Mutating an antibody Fv against a terminal repeat-encoded protein

The target is a terminal repeat-encoded protein from Caudoviricetes, or possibly one domain of it: MKNVKNLKNWLKRNDYDFEEYNTPDGCGSTLKGIIIHNIEFATENDELVALFPDGDYEHMTNRQAYNFIRKNI

The starting Fv, numbered sequentially along each chain, is: VH: QVQLVQSGAEVKKPGASVKVSCKASGYTFTDYYMEWVRQAPRQGLEWMGEIEVGSASTRLNQKFKDRVTMTRDTSTSTVYMELSSLRSEDTAVYYCARSNPVIIFEYWGQGTLVTVSS VL: DIVMTQTPLSLSVTPGQPASISCRSSQSLLVKYLPTDLYWYLHKPGQPPQLLIYEVSNRFSGVPDRFSGSGSGTDFTLKISRVEAEDVGVYYCMQDSYGPRTFGGGTKVEIK

Predicted structure:
Amino acid sequence: MKNVKNLKNWLKRNDYDFEEYNTPDGCGSTLKGIIIHNIEFATENDELVALFPDGDYEHMTNRQAYNFIRKNI
Amino acid sequence: QVQLVQSGAEVKKPGASVKVSCKASGYTFTDYYMEWVRQAPRQGLEWMGEIEVGSASTRLNQKFKDRVTMTRDTSTSTVYMELSSLRSEDTAVYYCARSNPVIIFEYWGQGTLVTVSS
Amino acid sequence: DIVMTQTPLSLSVTPGQPASISCRSSQSLLVKYLPTDLYWYLHKPGQPPQLLIYEVSNRFSGVPDRFSGSGSGTDFTLKISRVEAEDVGVYYCMQDSYGPRTFGGGTKVEIK
Repeated sequence: MKNVKNLKNWLKRNDYDFEEYNTPDGCGSTLKGIIIHNIEFATENDELVALFPDGDYEHMTNRQAYNFIRKNI
Repeated sequence: QVQLVQSGAEVKKPGASVKVSCKASGYTFTDYYMEWVRQAPRQGLEWMGEIEVGSASTRLNQKFKDRVTMTRDTSTSTVYMELSSLRSEDTAVYYCARSNPVIIFEYWGQGTLVTVSS
Repeated sequence: DIVMTQTPLSLSVTPGQPASISCRSSQSLLVKYLPTDLYWYLHKPGQPPQLLIYEVSNRFSGVPDRFSGSGSGTDFTLKISRVEAEDVGVYYCMQDSYGPRTFGGGTKVEIK
């Protein structure tokens, strides 16, 4: 997805360590995401969704995600 | 020194298009966002949209979505905003402004006056 | 779109006296897990706008400490502890907690 791709590129340019996944969902699509400091970023309805270790989540624009990462990681 | 140098003033007729340029220097062009903000005479500021320069991804104010295109040329470090189907109410000074993920509109161009008149 | 309402529309201040500008949003700017993206800009005559305050209360680099921001939710304030001649212009609040970005209508500050 475009938002996850943009997040990946931003993380690379800024020298962050992260994991990524591309997992077939069994329905002809793939699940794509980024994992950094136990927070998962995936795409939902053309936004990023941050999934936290406690099971909570938050929708973010790409700028909001970059800002969160700069301040907390 | 961060510099944003915009193209010169334009006079257009209703129904025409205008393309304003914003040339950046003094920083890593592709690491930032470029914003477009306008101000009509004796009016407040209005955000038009932004481009994430590294990816060319845009986020546009829905008010302008059908009439505005934002692009960039990394070889010349230049961002472009094109506004089509011009009306007299589009007469304004158009600013480019650089943003980073934390701080929006850090540095501004000098502005470009676009006058739409018959 | 979130409407940002500034009061007063205009303010005439004796040099050295305090000034206060209010900005109210049509809905709460609180976003879970994120700071409130409320900004203040100064638009001096003949210049492009300049940033004063980001994230409600953080002064941008080079902004004098006589400028301070505060507030939460829907109610935000910019204070100038001692107005100087160079502070003349139109002050705008702006929010980016929810798209699209929207500015307040402006508050003109003058010296009397």

Every structure and every change in binding described here comes from prediction, not measurement.

1. Is the binder weaker or stronger with VH glutamate 52 changed to valine? Far weaker, by prediction. VH Glu52 makes a hydrogen bond to the target's Tyr66, which the short hydrocarbon side chain of valine cannot do. Losing that bond is a plausible cause, but the variant cannot be placed reliably on the target, so its contacts are unknown. The starting design remains our reference, the best so far.

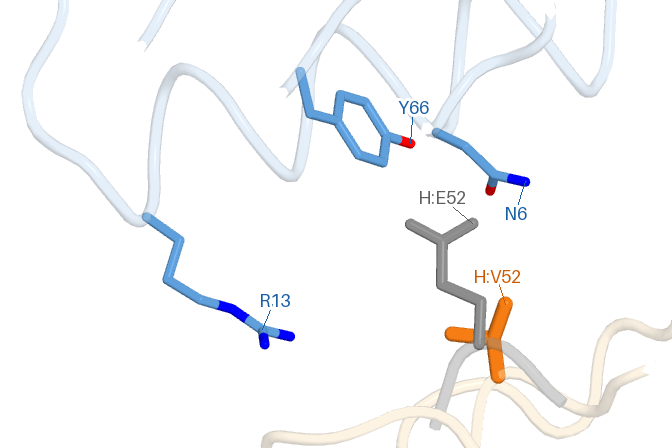
VH glutamate 52 to valine, with the old side chain in gray, the new one in orange, and target Asn6, Arg13 and Tyr66 in blue. The close-ups each come from a single predicted structure, whose polar contacts are dashed; the text follows the consensus of the predictions, so the two can differ.

2. Suppose we mutate VL valine 31 to arginine: what happens to binding? Predicted binding increases greatly. In CDR-L1, the valine only grazes the target's Glu58. Arginine, longer and positively charged, forms a salt bridge with that glutamate and a hydrogen bond to the backbone of target His59. The gain probably comes from giving a nearly idle position the reach and charge to engage an acidic strand. This variant becomes the reference.

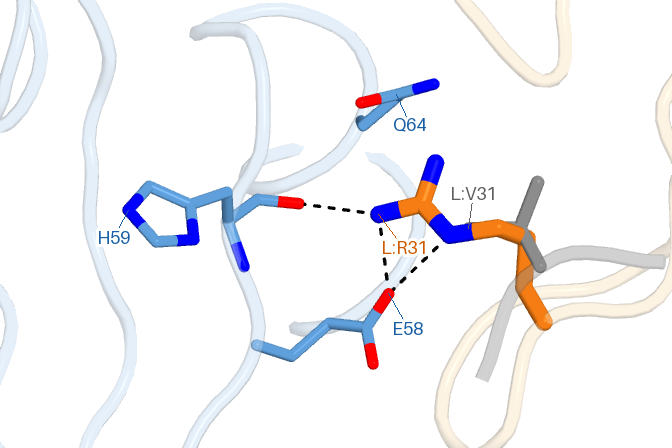
VL valine 31 to arginine, with target Glu58, His59 and Gln64.

3. True or false: changing VH arginine 59 to lysine and VL leucine 34 to tyrosine would outperform the reference? False, the pair is predicted to do far worse. VH Arg59 in CDR-H2 rests against target Thr61, which lysine hardly reaches. VL Leu34 lies against target Met60 and Gln64, whereas tyrosine keeps Gln64, leaves Met60 and hydrogen-bonds to Arg63 and Asn67. The new polar contacts may not repay the lost packing, though we cannot blame either mutation alone. Neither is kept.

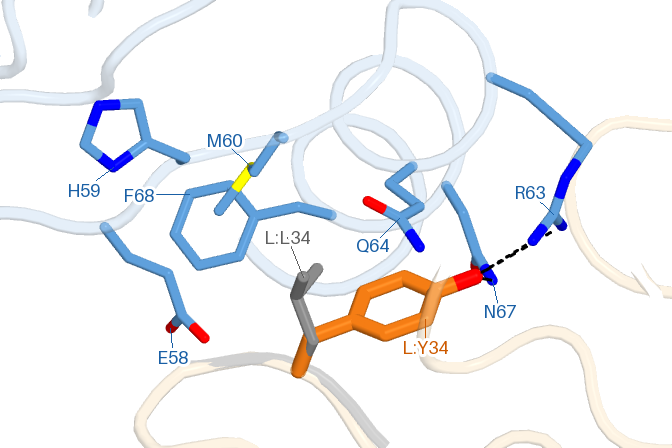
VL leucine 34 to tyrosine, with target residues including Met60, Arg63, Gln64 and Asn67.

4. Does VH valine 102 to leucine make a weaker binder or a stronger one? Neither, according to the prediction. This CDR-H3 valine sits against Asn67 on a target helix. Leucine brushes Arg63, Asn67, Arg70 and Lys71 along that helix without settling against any of them. Extra hydrocarbon seems to offer little to so polar a surface, and the reference stands.

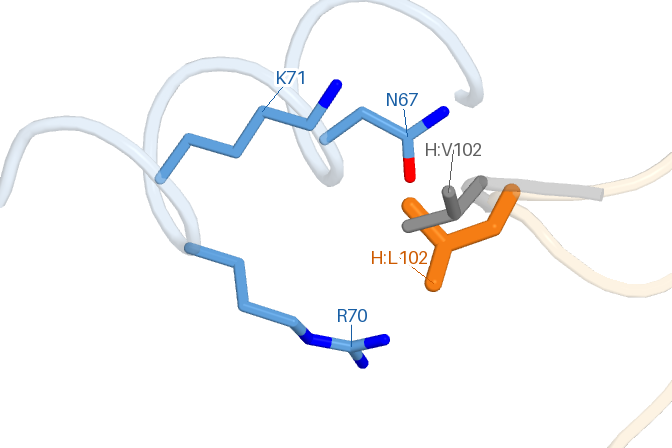
VH valine 102 to leucine, beside target Asn67, Arg70 and Lys71.

5. What happens if we instead take VH valine 102 to glutamine? Computed binding increases. Glutamine preserves the contact with target Asn67 and also lies against Lys71. No new hydrogen bond appears, so the likely benefit is a side chain that spans both residues while presenting a polar tip to polar surroundings. VH Gln102 is carried forward in the new reference.

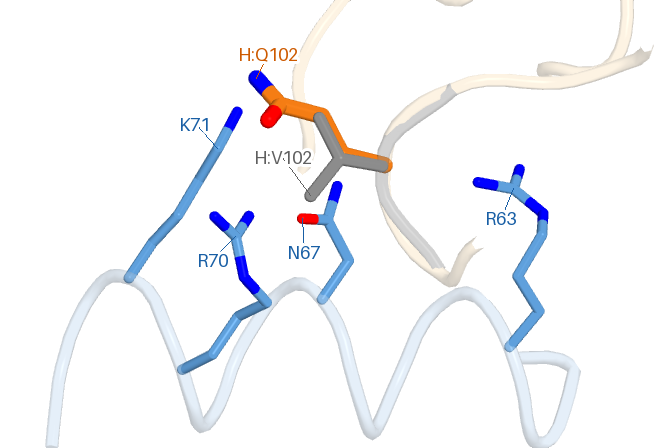
VH valine 102 to glutamine, with target Arg63, Asn67, Arg70 and Lys71.

6. True or false: VL lysine 32 to arginine, together with VL proline 35 to valine, would beat the reference? False, the prediction is roughly a tie. Arginine makes the same salt bridge to target Asp56 that lysine does. The proline skims target Asn67 and Lys71, while valine meets Lys71 more fully, and elsewhere VH Asp31 gains a salt bridge to target Arg13. The contacts do not explain why these additions bring no benefit. We keep neither mutation.

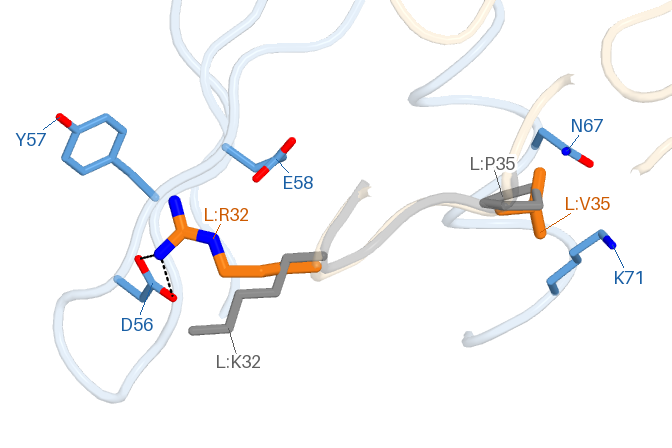
VL lysine 32 to arginine and VL proline 35 to valine, with target Asp56, Tyr57, Glu58, Asn67 and Lys71.

7. Weaker or stronger, with VH glutamine 102 changed to glutamate? Neither, as modelled. Glutamate has nearly the same shape, keeps the packing against target Asn67 and Lys71, and adds salt bridges to Arg70 and Lys71. A charged group must shed some water to pair up, and that cost may cancel the attraction here. Glutamine stays in the reference.

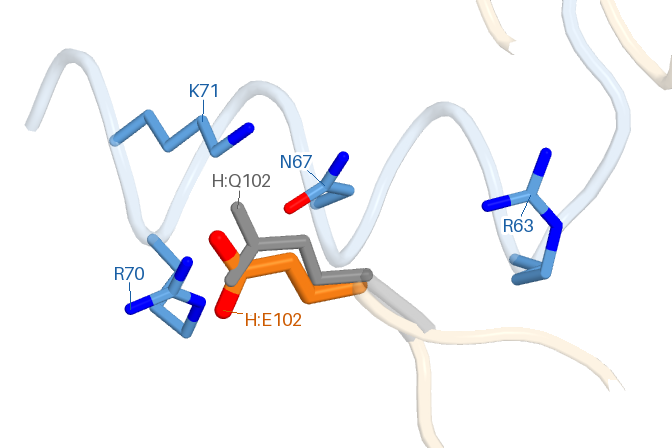
VH glutamine 102 to glutamate, with target Arg63, Asn67, Arg70 and Lys71.

8. Now take VH glutamine 102 to asparagine: what does binding do? It is predicted to decrease. Asparagine carries the same amide on a chain one carbon shorter, and the packing against target Asn67 and Lys71 fades to glancing contact. VH Pro101 also loses its packing against target Asn67, as does VH Glu52 against Tyr66. A neutral amide apparently needs glutamine's reach at this position, so the reference is unchanged.

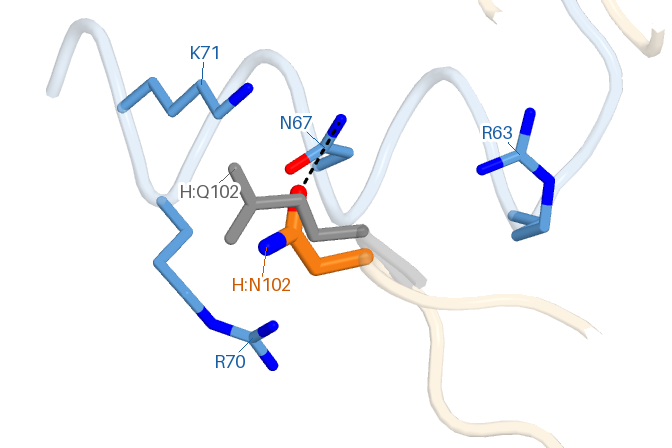
VH glutamine 102 to asparagine, with target Arg63, Asn67, Arg70 and Lys71.

9. Is it true that VH proline 101 to glutamate, with VL proline 35 to valine, would outperform the reference? No, it is expected to underperform. VH Pro101 lies against target Tyr66 and Asn67, with a backbone hydrogen bond to Arg63. Glutamate keeps that bond and Tyr66, trading Asn67 for a hydrogen bond to Trp10 and a salt bridge to Arg70. VL Val35, like the proline it replaces, scarcely meets the target. Meanwhile VH Tyr33, Glu52 and Gln102 each lose a contact with the target helix. That wider loosening may be the cause, but this step cannot assign it to one mutation, and both are dropped.

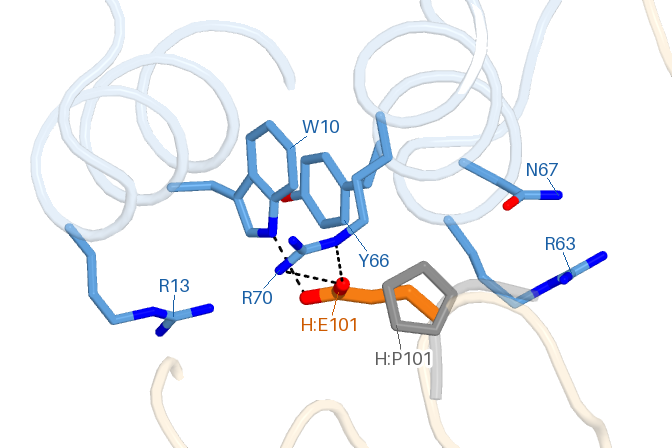
VH proline 101 to glutamate, with target residues including Trp10, Arg63, Tyr66 and Arg70.

10. Is the binder weaker or stronger with VH tyrosine 33 to phenylalanine and VH asparagine 100 to aspartate? Stronger, by prediction. In CDR-H1, removing the tyrosine hydroxyl costs a hydrogen bond to the backbone of target Arg63, but the ring now rests against Tyr66 as well as Arg63. In CDR-H3, an asparagine that hardly reaches target Arg63 becomes an aspartate paired with Arg70. VL Glu55 also gains a hydrogen bond to target Asn67. Aromatic packing and charge pairing could each contribute, and both mutations enter the reference together.

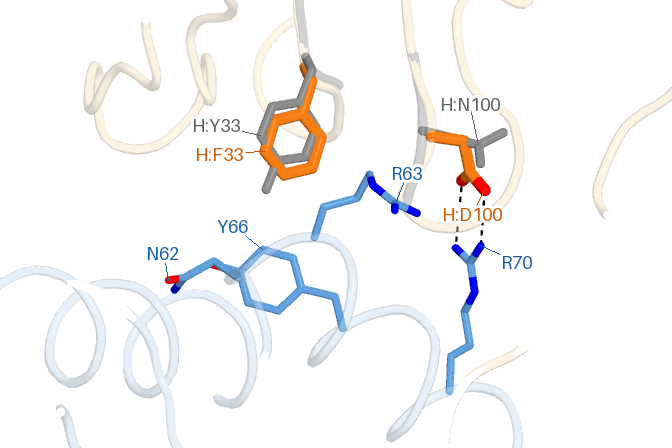
VH tyrosine 33 to phenylalanine and VH asparagine 100 to aspartate, with target Asn62, Arg63, Tyr66 and Arg70.

11. If we mutate VL serine 97 to glutamine, what happens to binding? Predicted binding stays put. This CDR-L3 position makes a backbone hydrogen bond to target Gln64 with either residue in place. The longer side chain adds no contact of its own, which probably explains the indifference. The reference keeps serine.

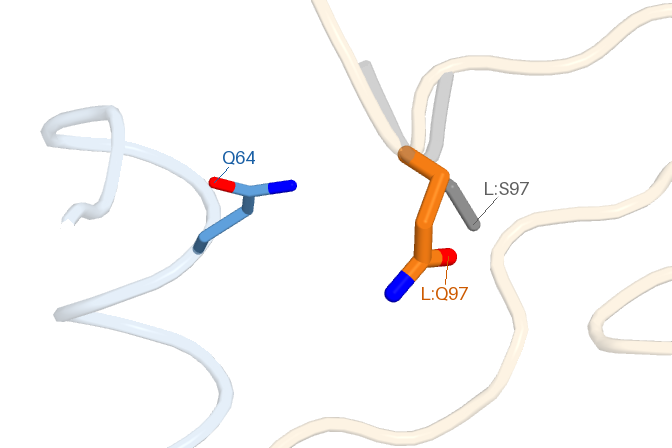
VL serine 97 to glutamine, beside target Gln64.

12. True or false: VH proline 101 to alanine would improve on the reference? False, the two are computed to be about level. Alanine retains the backbone hydrogen bond to target Arg63 and the packing against Tyr66 and Asn67, so the proline ring appears dispensable. Packing against target Arg70 is lost, along with the salt bridge from VH Asp100, which cautions us against crediting step 10 to that bridge alone. Proline stays.

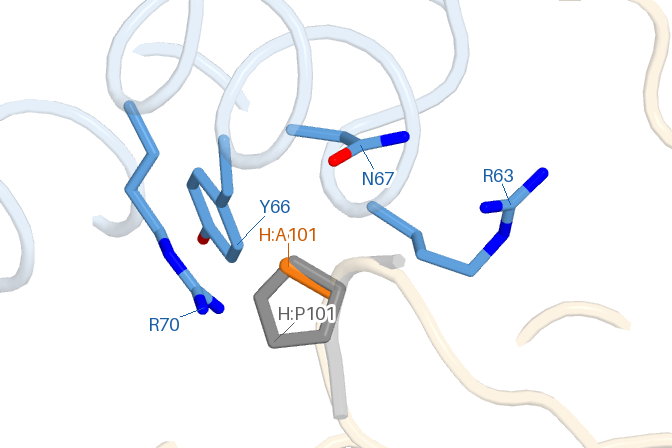
VH proline 101 to alanine, with target Arg63, Tyr66, Asn67 and Arg70.

13. Weaker or stronger, with VH proline 101 to tyrosine and VL aspartate 96 to methionine? Weaker, the prediction says. Tyrosine still lies against target Tyr66, Asn67 and Arg70 but lacks the backbone hydrogen bond to Arg63. In CDR-L3, methionine replaces a salt bridge to that same arginine with simple packing. VL Asp37 loses its bridge to target Arg63 too, and VH Asp100 its bridge to Arg70. Stripping Arg63 of polar partners is a likely cost, although the two mutations cannot be separated. Neither goes forward.

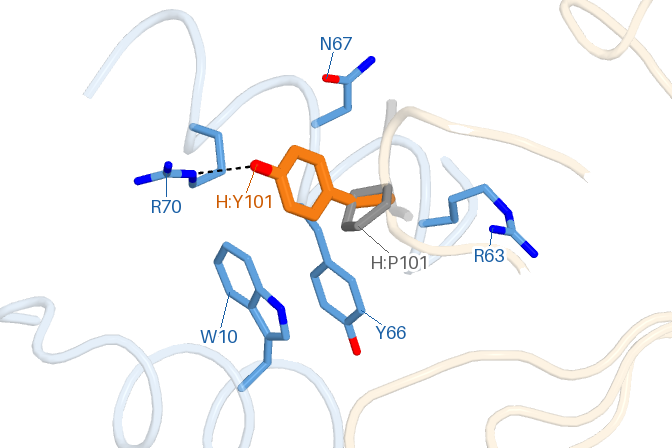
VH proline 101 to tyrosine, with target Trp10, Arg63, Tyr66, Asn67 and Arg70.

14. What becomes of binding when we change VL lysine 32 to serine? It holds about steady in the prediction. The salt bridge to target Asp56 disappears, while VL Ser32 and its neighbour VL Tyr33 each gain a backbone hydrogen bond to target Glu58. Either those bonds compensate or the bridge is worth little to begin with. The reference retains lysine.

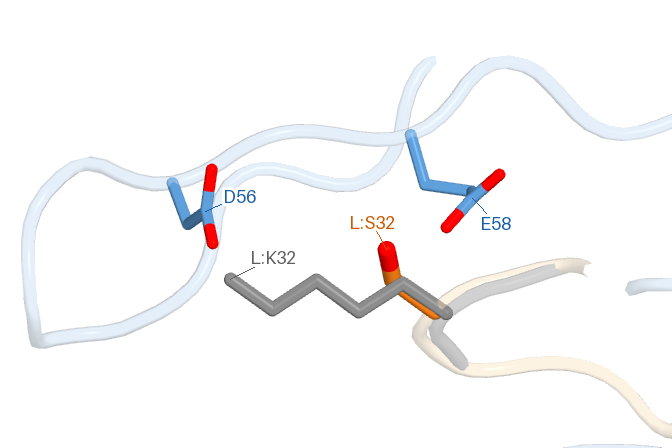
VL lysine 32 to serine, with target Asp56 and Glu58.

15. True or false: VL lysine 32 to histidine would outperform the reference? False, they are expected to tie. Histidine offers target Asp56 a hydrogen bond in place of the salt bridge, and VL Arg31 and Tyr33 gain contacts with target Glu58. Taken with the serine and arginine variants, this suggests a tolerant position that does not require a positive charge. The reference is unchanged.

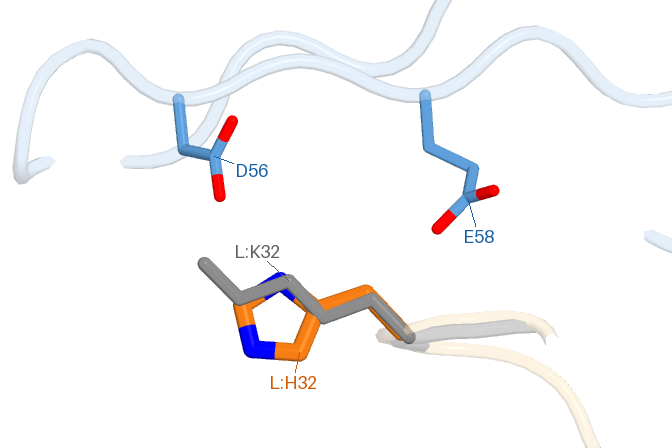
VL lysine 32 to histidine, with target Asp56 and Glu58.

16. Do VH glutamine 102 to aspartate and VL serine 97 to threonine leave the binder weaker or stronger? Neither, as computed. Threonine preserves the backbone hydrogen bond to target Gln64. Aspartate exchanges packing against target Asn67 and Lys71 for a hydrogen bond to Asn67 and a salt bridge to Arg70, while VH Pro101 and VL Glu55 lose contacts with Asn67. Aspartate is as short as the asparagine of step 8, so its charge may offset its limited reach, though the background differs and a second mutation is present. Neither is adopted.

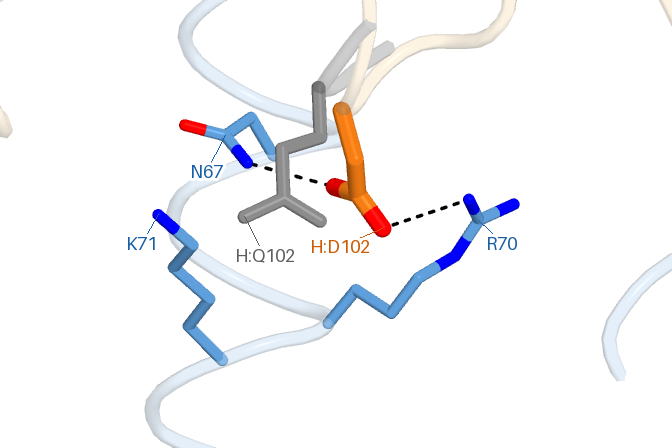
VH glutamine 102 to aspartate, with target Asn67, Arg70 and Lys71.

17. Suppose we introduce VH proline 101 to glutamate by itself: what happens? Predicted binding stays about where it is. Glutamate keeps the backbone hydrogen bond to target Arg63 and the packing against Tyr66, Asn67 and Arg70. It forms a salt bridge with Arg70 as VH Asp100 loses its own, so one acid seems simply to replace another. Because the reference has changed since step 9, we cannot pin that earlier loss on VL Val35. Proline is retained.

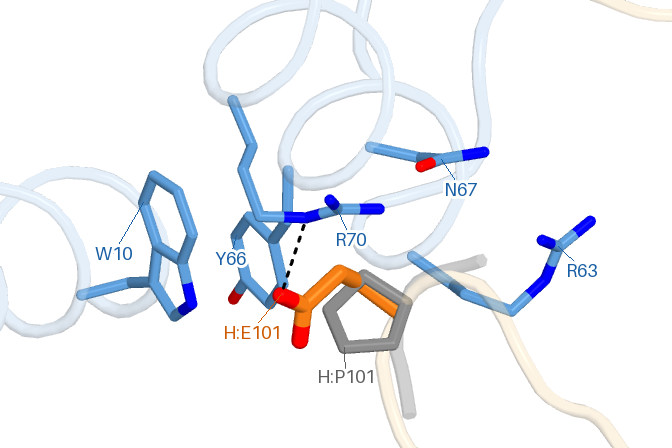
VH proline 101 to glutamate, with target Trp10, Arg63, Tyr66, Asn67 and Arg70.

The best design overall is the reference from step 10, which has a confidently modelled interface and is predicted to bind far better than the start. It combines VL valine 31 to arginine, VH valine 102 to glutamine, VH tyrosine 33 to phenylalanine and VH asparagine 100 to aspartate.

Its sequence is: VH: QVQLVQSGAEVKKPGASVKVSCKASGYTFTDYFMEWVRQAPRQGLEWMGEIEVGSASTRLNQKFKDRVTMTRDTSTSTVYMELSSLRSEDTAVYYCARSDPQIIFEYWGQGTLVTVSS VL: DIVMTQTPLSLSVTPGQPASISCRSSQSLLRKYLPTDLYWYLHKPGQPPQLLIYEVSNRFSGVPDRFSGSGSGTDFTLKISRVEAEDVGVYYCMQDSYGPRTFGGGTKVEIK

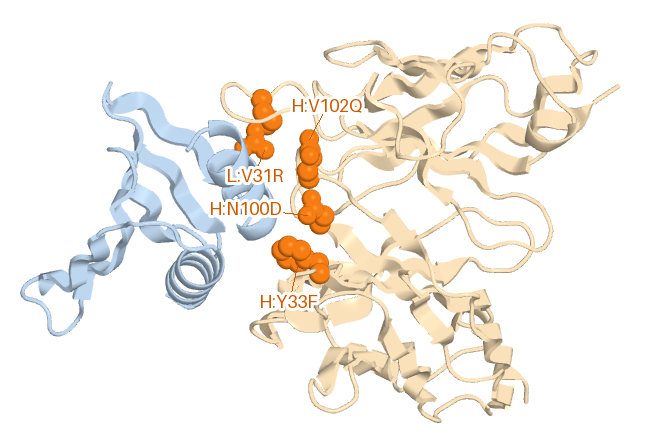
The whole final complex, with the target in pale blue, the binder in pale orange, and side chains that differ from the start as orange spheres.

So what does this target want from a binder? Along its basic helix, the predictions favor acidic partners mixed with close packing. VL Asp37 and Asp96 pair with target Arg63, VH Asp100 with Arg70, and VL Glu55 with Lys71, while VH Phe33 and Ile104 lie against Arg63. VH Phe33 and Asp100 are supported only as a pair. Target Tyr66 appears to need a hydrogen-bonding partner such as VH Glu52. At VH 102, glutamine or an acid is favored over valine, leucine or asparagine. VH 101 accepts proline, alanine or glutamate in the final background, each preserving the backbone bond to target Arg63.

Along the target's acidic strand, the predictions favor a long, positive side chain at VL 31, where arginine reaches Glu58 and His59. Beside it, VL Tyr33 covers target Phe52 and Asp56, and VL Leu34 covers Met60, while VL 32 and 97 tolerate the substitutions tried. The predictions argue against valine at VH 52, against VH Lys59 combined with VL Tyr34, and against combinations that loosen the hold on the helix or deprive target Arg63 of its acidic partners. They also give little reason to add salt bridges for their own sake, since several new ones leave computed binding where it was.